Designing a nanobody against MecI

An exposed phenylalanine on a beta strand marks this site on MecI, the bacterial repressor that regulates methicillin resistance. Around it lie loops, helices and several acidic side chains. Nothing here has been tested at the bench: all structures and effects on binding are computed.

Target sequence: MEKELTKVELQLMNVLWDKEAAFVNDILEALPDPKPAYNTVSTFMRILVNKGFVDYKAMGKSHQYFPLVSREAYMDYFLSGVKNTFFRGSFQSMLSFFAKKENLSKKQMDELIALLNENKR

Starting nanobody: QVQLVESGGGLVQAGGSLRLSCAASRRLSKLNAVAWFRQAPGKEREFVAKIEILVSKPTYGDSVKGRFTISRDNAEYLVYLQMDSLKPEDTAVYYCAARRQASKSDAAELYDYWGQGTQVTVSS

Folding the sequences together gives this model.
């Protein structure tokens, strides 16, 4: 099953995950300027329906779109892919990379390590 | 419209195992999740586990985590609940349910389709 989202598709899914259900106009209002055309968003919503990420309910003449895939489910899939592709499946390597990139202090790093050790139990 | 039928319930001694099955009348596409709920006499219906269909992501209620495993057969319209290390407190009617829309909540009211239930009894 193809589970990848493009940047635009993910942007639209983030709007939908925040709203839980939305019409195209609601999605447009939530997008940053410059806003895409109505028909452009409508086309991407149909693409997301065909990919199985979104479905809709008929509400009069309009469609109210909602996610079939939760944000958490997609995050797990996406992060597992990143971990496997770039960090040879090592969560420690992935965490270390992000901790280094964020310039975490020794105190912040020790707090993260303590938290991770609690979750091992 | 999806019809759900549970099977595999029965009587088992504490510490034993059962495997419940949920058969769907249609492919599980166009659904967010299939879940198991249970209801003991005199209690409210309790969320047990769900599997989100697109990525086969399981989620468990705290009372069953580590003892129960939810899974699905990709080639069949089946969802399973493997119940190990059963306790008398697990005695209940177990219901299969499905929902279309993803949600942060697992409240029973958010599930669109329900089976009729199967009895699980765990004796001391």

Residues are numbered sequentially along each chain, not by an antibody scheme. At the start, the binder's CDR3 loop lies against that phenylalanine, target Phe66, while CDR1 meets target Asp55 and Leu68, and CDR2 reaches the helix bearing target Ala73. Every replacement is made in the binder, on the best design so far, called the baseline.

Round 1. What happens with L31W in CDR1 and R100L in CDR3? Result: The variant is predicted to bind worse and is dropped. Binder Leu31 only grazes target Leu68, but binder Arg100 forms a salt bridge with target Asp55, hydrogen-bonds to the Tyr56 backbone and rests against Phe66. The variant cannot be placed reliably. A leucine side chain can make neither polar bond, a plausible cost, though the bulky tryptophan may contribute.

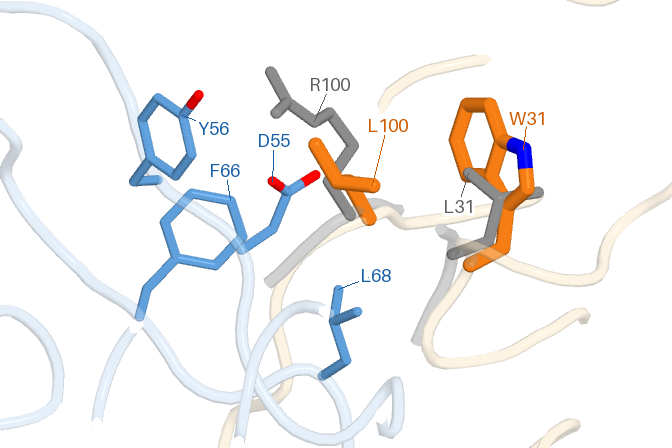
R100L and L31W near target Asp55, Tyr56, Phe66 and Leu68, with old side chains gray, new ones orange and target residues blue. Only one of the repeated predictions is pictured each time, with dashes for its possible hydrogen bonds; the text goes by what most predictions agree on, which may be fewer bonds.

Round 2. How do two aromatic replacements fare, N32W in CDR1 and Q101Y in CDR3? Result: Predicted binding is greatly reduced, so the baseline stays. Binder Asn32 and Gln101 hydrogen-bond to the target backbone at Leu68 and Glu20, respectively. No dependable pose emerges with the rings, which may be too large for spots where amides approach the main chain.

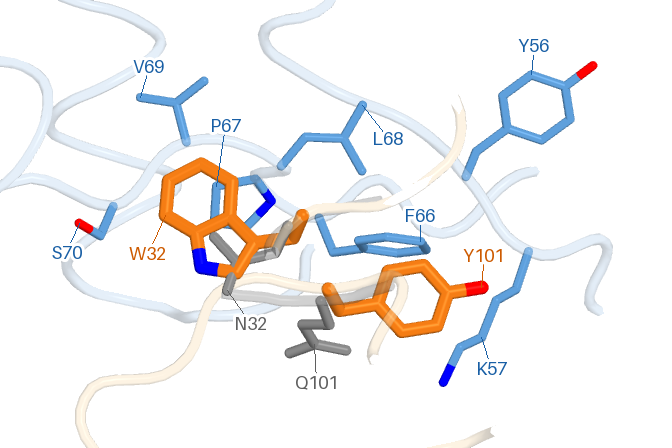
Q101Y and N32W, overlaid on the earlier pose, near target Phe66, Pro67 and Leu68.

Round 3. What about L54N in CDR2 together with R100Q? Result: This pair scores far below the baseline and is discarded. Binder Leu54 sits against hydrophobic target Phe53 and Val69, a surface that asparagine probably suits less well, and glutamine lacks the charge that pairs with target Asp55. The variant's placement is uncertain, and either replacement could be responsible.

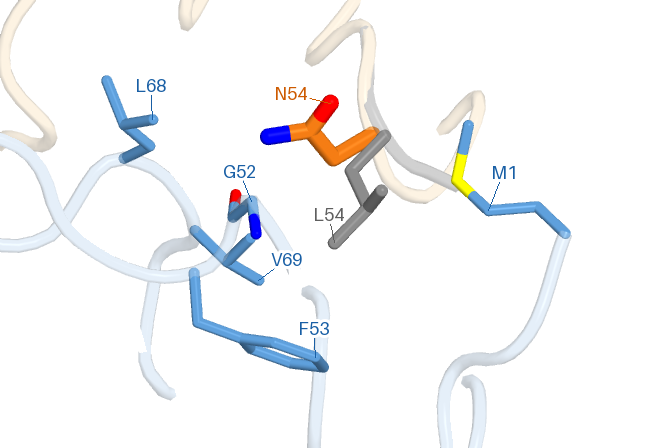
L54N, overlaid on the earlier pose, near target Gly52, Phe53 and Val69.

Round 4. What follows from E52I and K57N, both in CDR2? Result: They are predicted to weaken binding sharply and are not kept. Binder Glu52 hydrogen-bonds to target Ser70, and binder Lys57 lies along target Glu72, Ala73 and Asp76. The new contacts cannot be trusted, but losing a hydrogen-bond acceptor, or a long cation beside an acidic helix, could explain the decline.

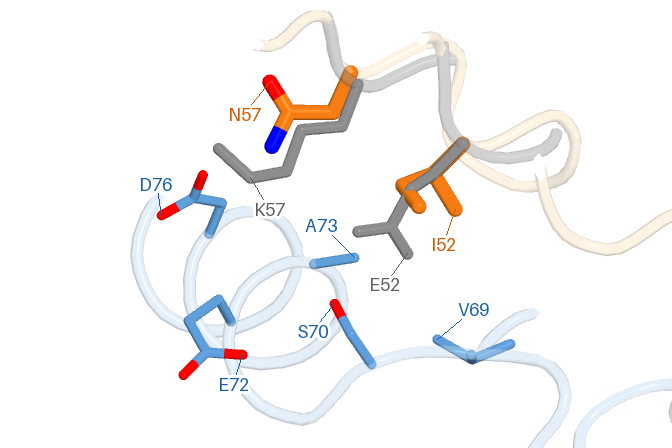
K57N and E52I, overlaid on the earlier pose, near target Ser70, Glu72, Ala73 and Asp76.

Round 5. How does K57R do alongside S103F in CDR3? Result: The design is predicted to bind better and becomes the baseline. Binder Arg57 still lies against target Glu72 and Ala73 and now forms a salt bridge with Asp76. Binder Phe103 brushes target Glu20, where serine had no lasting contact. Meanwhile, binder Leu54 leaves target Phe53, and binder Arg100 loses its bond to target Tyr56. Arginine seems suited to the acidic helix, but its effect is not isolated.

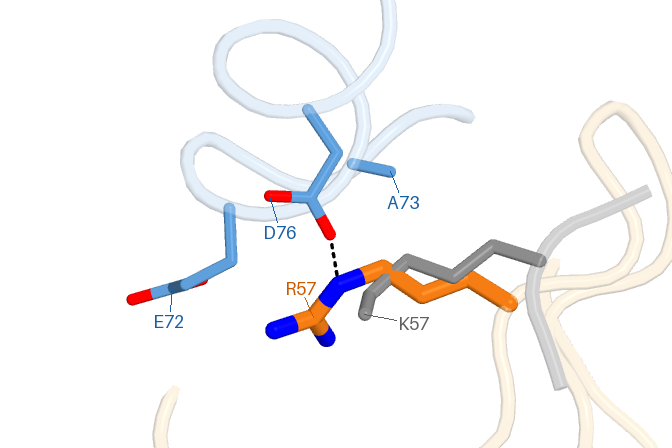
K57R beside target Glu72, Ala73 and Asp76.

Round 6. What if R57K restores the lysine while F103H changes the ring? Result: Predicted binding is reduced, so binder Arg57 and Phe103 remain. Lysine also bridges to target Asp76 here, histidine skims target Glu20 as phenylalanine does, and contacts with target Phe53, Tyr56 and Tyr77 return. The contacts do not explain the loss.

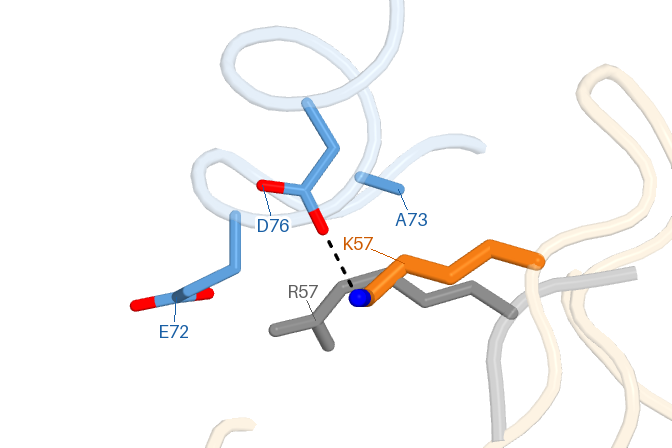
R57K beside target Glu72, Ala73 and Asp76.

Round 7. Where do N32G and F103Y leave the design? Result: It scores below the baseline and is set aside. Glycine loses the hydrogen bond from binder Asn32 to the target Leu68 backbone, while tyrosine, like phenylalanine, hardly reaches target Glu20. CDR2 gains some contacts, so the missing bond or a looser CDR1 is a likelier cause.

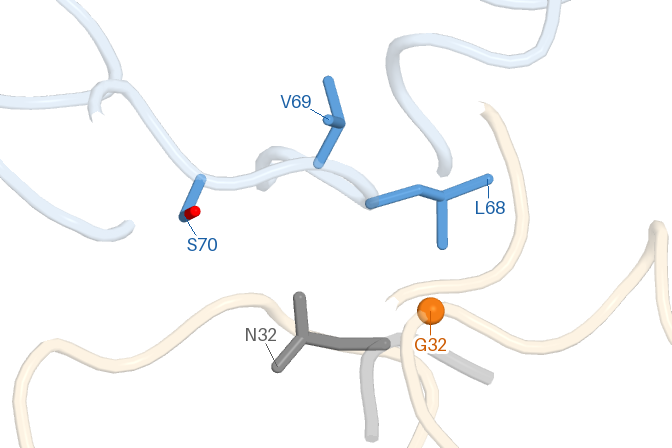
N32G near target Leu68, Val69 and Ser70.

Round 8. What is the effect of V55G in CDR2 and A102K in CDR3? Result: They are predicted to destabilize the complex severely, and the baseline holds. Binder Val55 touches target Ala73. Binder Ala102 nestles against target Pro67 and Ser70, with a main-chain hydrogen bond to that proline. The variant finds no convincing pose, perhaps because lysine crowds this close approach while glycine removes a hydrophobic contact.

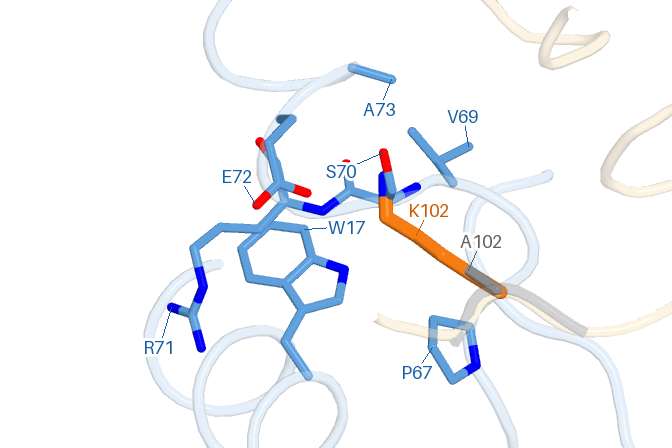
A102K, overlaid on the earlier pose, near target Trp17, Pro67 and Ser70.

Round 9. How does the design respond to E52D and L54N? Result: It is predicted to bind far worse, and neither replacement is kept. Binder Asp52 leans on target Ala73 instead of bonding to Ser70, possibly because it is a carbon shorter than glutamate. Binder Asn54 trades leucine's contact with target Val69 for a hydrogen bond to the target Gly52 backbone. The new contacts apparently fail to repay the old.

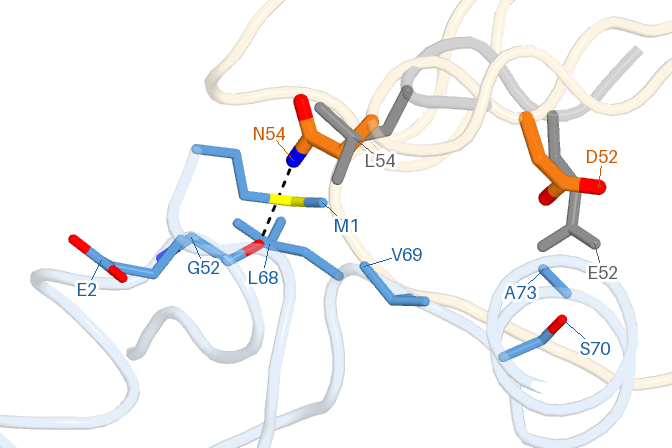
L54N and E52D near target Gly52, Val69, Ser70 and Ala73.

Round 10. What comes of L54T and Q101N? Result: Predicted binding is improved, and both enter the baseline. Binder Thr54 keeps the contact with target Val69, plausibly through its methyl group. Binder Asn101 stays against target Phe66 but lacks glutamine's bond to Glu20. Nearby, binder Ala102 gains contact with target Leu68 and Val69, and binder Phe103 with target Phe66, suggesting that the smaller side chains let CDR3 settle closer.

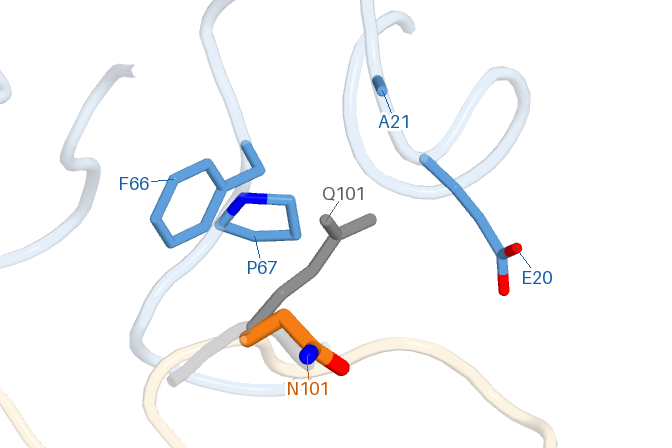
Q101N near target Glu20, Ala21, Phe66 and Pro67.

Round 11. What does R57P do when paired with S105T in CDR3? Result: The variant scores far below the baseline and is dropped. Binder Arg57 lies along target Glu72 and Ala73, whereas binder Ser105 has no consistent partner. With no reliable pose to inspect, proline is the likelier cause, since it removes the charge and constrains the backbone.

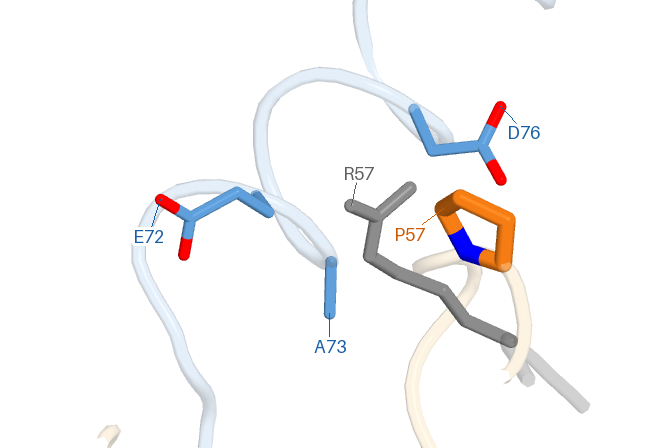
R57P, overlaid on the earlier pose, beside target Glu72, Ala73 and Asp76.

Round 12. What about R57S with the CDR3 charge reversal K104E? Result: Together they are predicted to weaken binding greatly, so the baseline stands. Binder Arg57 faces the acidic helix, and binder Lys104 makes a backbone hydrogen bond to target Glu20. The variant's position is unresolved, but removing two positive charges and adding a negative one probably suits this acidic surface poorly.

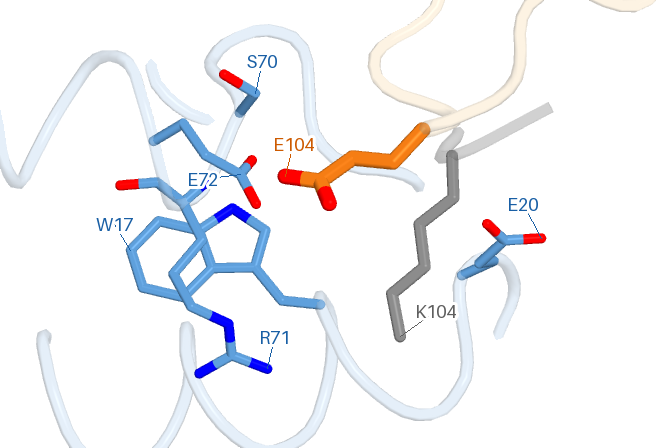
K104E, overlaid on the earlier pose, near target Trp17, Glu20 and Glu72.

Round 13. How do two tyrosines fare, V55Y and F103Y? Result: They are predicted to stabilize the complex and are carried forward. Where valine touches only target Ala73, binder Tyr55 also spreads over target Lys3, Val69, Tyr74 and Tyr77 and hydrogen-bonds to the Lys3 backbone. Binder Tyr103 keeps target Glu20 but leaves Phe66 and Pro67, and binder Ala102 gives up its added contacts. Binder Asn101 and Lys104 gain bonds to the target backbone at Glu20 and Asp18, respectively. A ring with a polar tip seems to fit the partly aromatic patch, though either tyrosine could supply the gain.

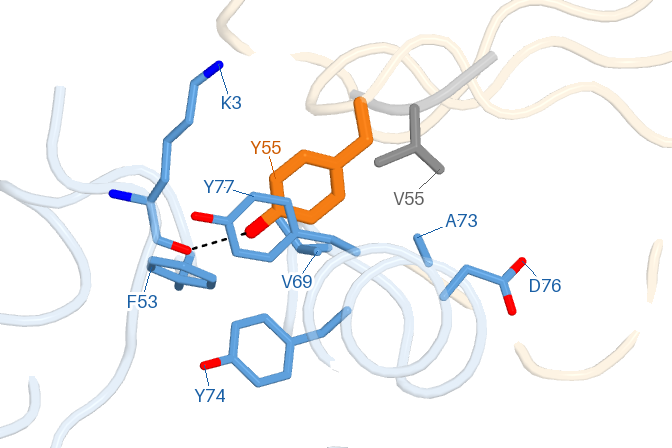
V55Y among target Lys3, Val69, Ala73, Tyr74 and Tyr77.

Round 14. What happens with R100K and A102G in CDR3? Result: Predicted binding is much reduced, and both are rejected. Binder Lys100 still touches target Phe66 but loses the Asp55 salt bridge and the Tyr56 bond, suggesting that charge alone cannot stand in for arginine's forked tip. Binder Gly102 retains the main-chain bond to target Pro67 but loses alanine's snug fit against Pro67 and Ser70. Binder Tyr55 and Lys104 also shed contacts.

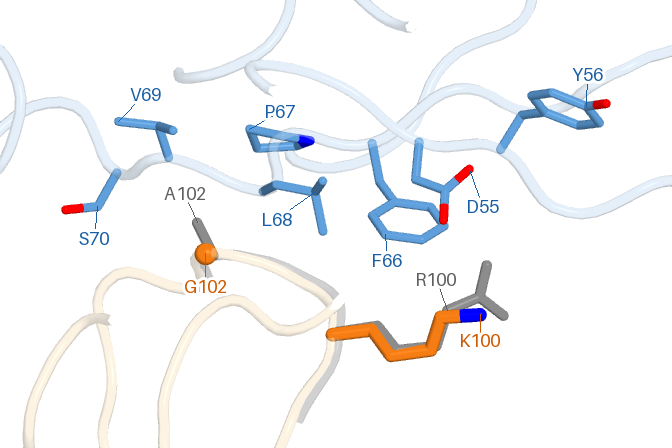
R100K and A102G near target Asp55, Tyr56, Phe66, Pro67 and Ser70.

Round 15. What follows from combining Y55V and R57S? Result: The design is predicted to bind far worse, leaving the baseline in place. Binder Tyr55 and Arg57 cover much of the target helix from Glu72 to Tyr77. Neither smaller residue holds a lasting contact, and the nanobody shifts, presumably because CDR2 has lost its grip.

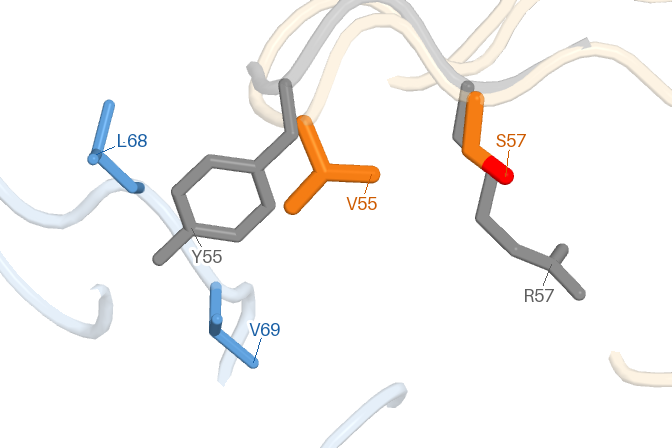
Y55V and R57S, with the old binder overlaid on the new pose, near target Leu68 and Val69.

Round 16. How does Y55V do with K30R in CDR1? Result: Predicted binding is essentially unchanged, and the baseline is retained. At binder position 30, either side chain only grazes target Asp55 and Leu68. Binder Val55 keeps just target Ala73, and binder Arg57 loses some contact with target Asp76. The contacts do not explain the tie: tyrosine may add less than its footprint suggests, or the new arginine may compensate.

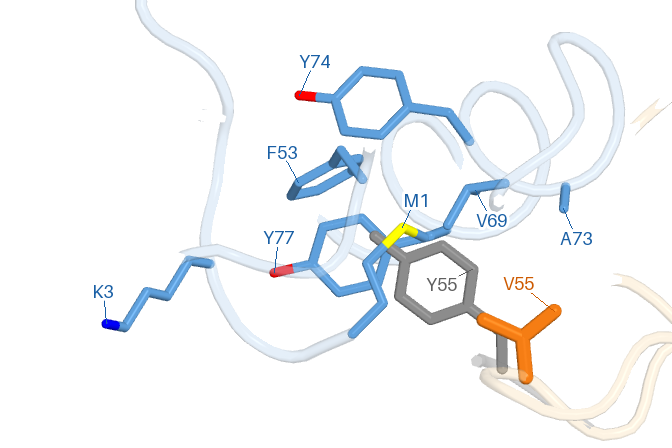
Y55V near target Lys3, Val69, Ala73, Tyr74 and Tyr77.

Round 17. What is the effect of S29N and N32S, both in CDR1? Result: They are predicted to destabilize the complex greatly and are not adopted. Binder position 29 has no regular partner before or after. Binder Ser32 loses asparagine's hold on target Leu68, the nanobody moves, and binder Arg100 loses its bond to target Tyr56. Serine is probably too short to replace the amide.

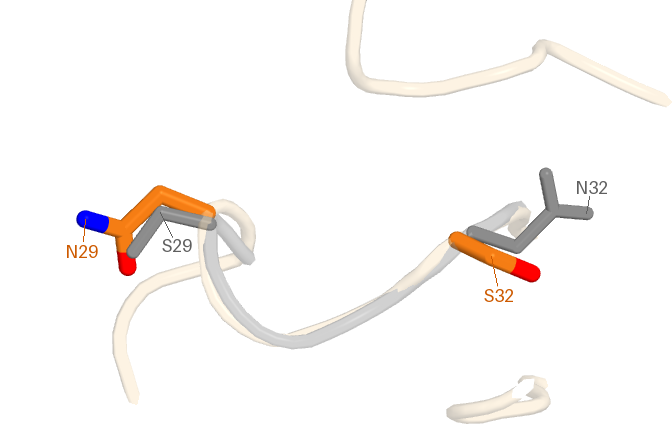
N32S and S29N, with the old binder overlaid on the new pose and no target residue near enough to draw.

The best design is that of round 13, carrying L54T, V55Y, K57R, Q101N and S103Y. It is predicted to bind far better than the start, and its interface is modelled with confidence.

Final nanobody: QVQLVESGGGLVQAGGSLRLSCAASRRLSKLNAVAWFRQAPGKEREFVAKIEITYSRPTYGDSVKGRFTISRDNAEYLVYLQMDSLKPEDTAVYYCAARRNAYKSDAAELYDYWGQGTQVTVSS

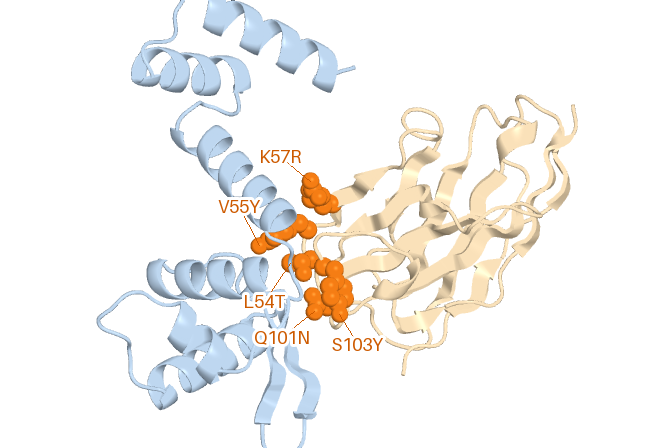
The final complex, with the target pale blue, the binder pale orange and side chains that differ from the start as orange spheres.

What does MecI want from a binder? Since replacements come in pairs, preferences at single positions are inferences. In CDR3, the predictions favor binder Arg100 reaching target Asp55, Tyr56 and Phe66, an amide at binder 101, and alanine at binder 102 against target Pro67. The favored designs also carry phenylalanine or tyrosine at binder 103 and lysine at binder 104, near target Glu20. In CDR1, they keep binder Asn32 bonded to the target Leu68 backbone.

In CDR2, the predictions favor binder Glu52 for target Ser70, threonine or leucine at binder 54 for target Val69, and binder Arg57 along the acidic helix. Tyrosine at binder 55 covers more surface, though valine scores similarly when paired with K30R. The predictions argue against combinations that remove positive charge at binder 57, 100 or 104, swap binder Arg100 even for lysine, resize binder 32 or 102, shorten binder 52, or place asparagine at binder 54.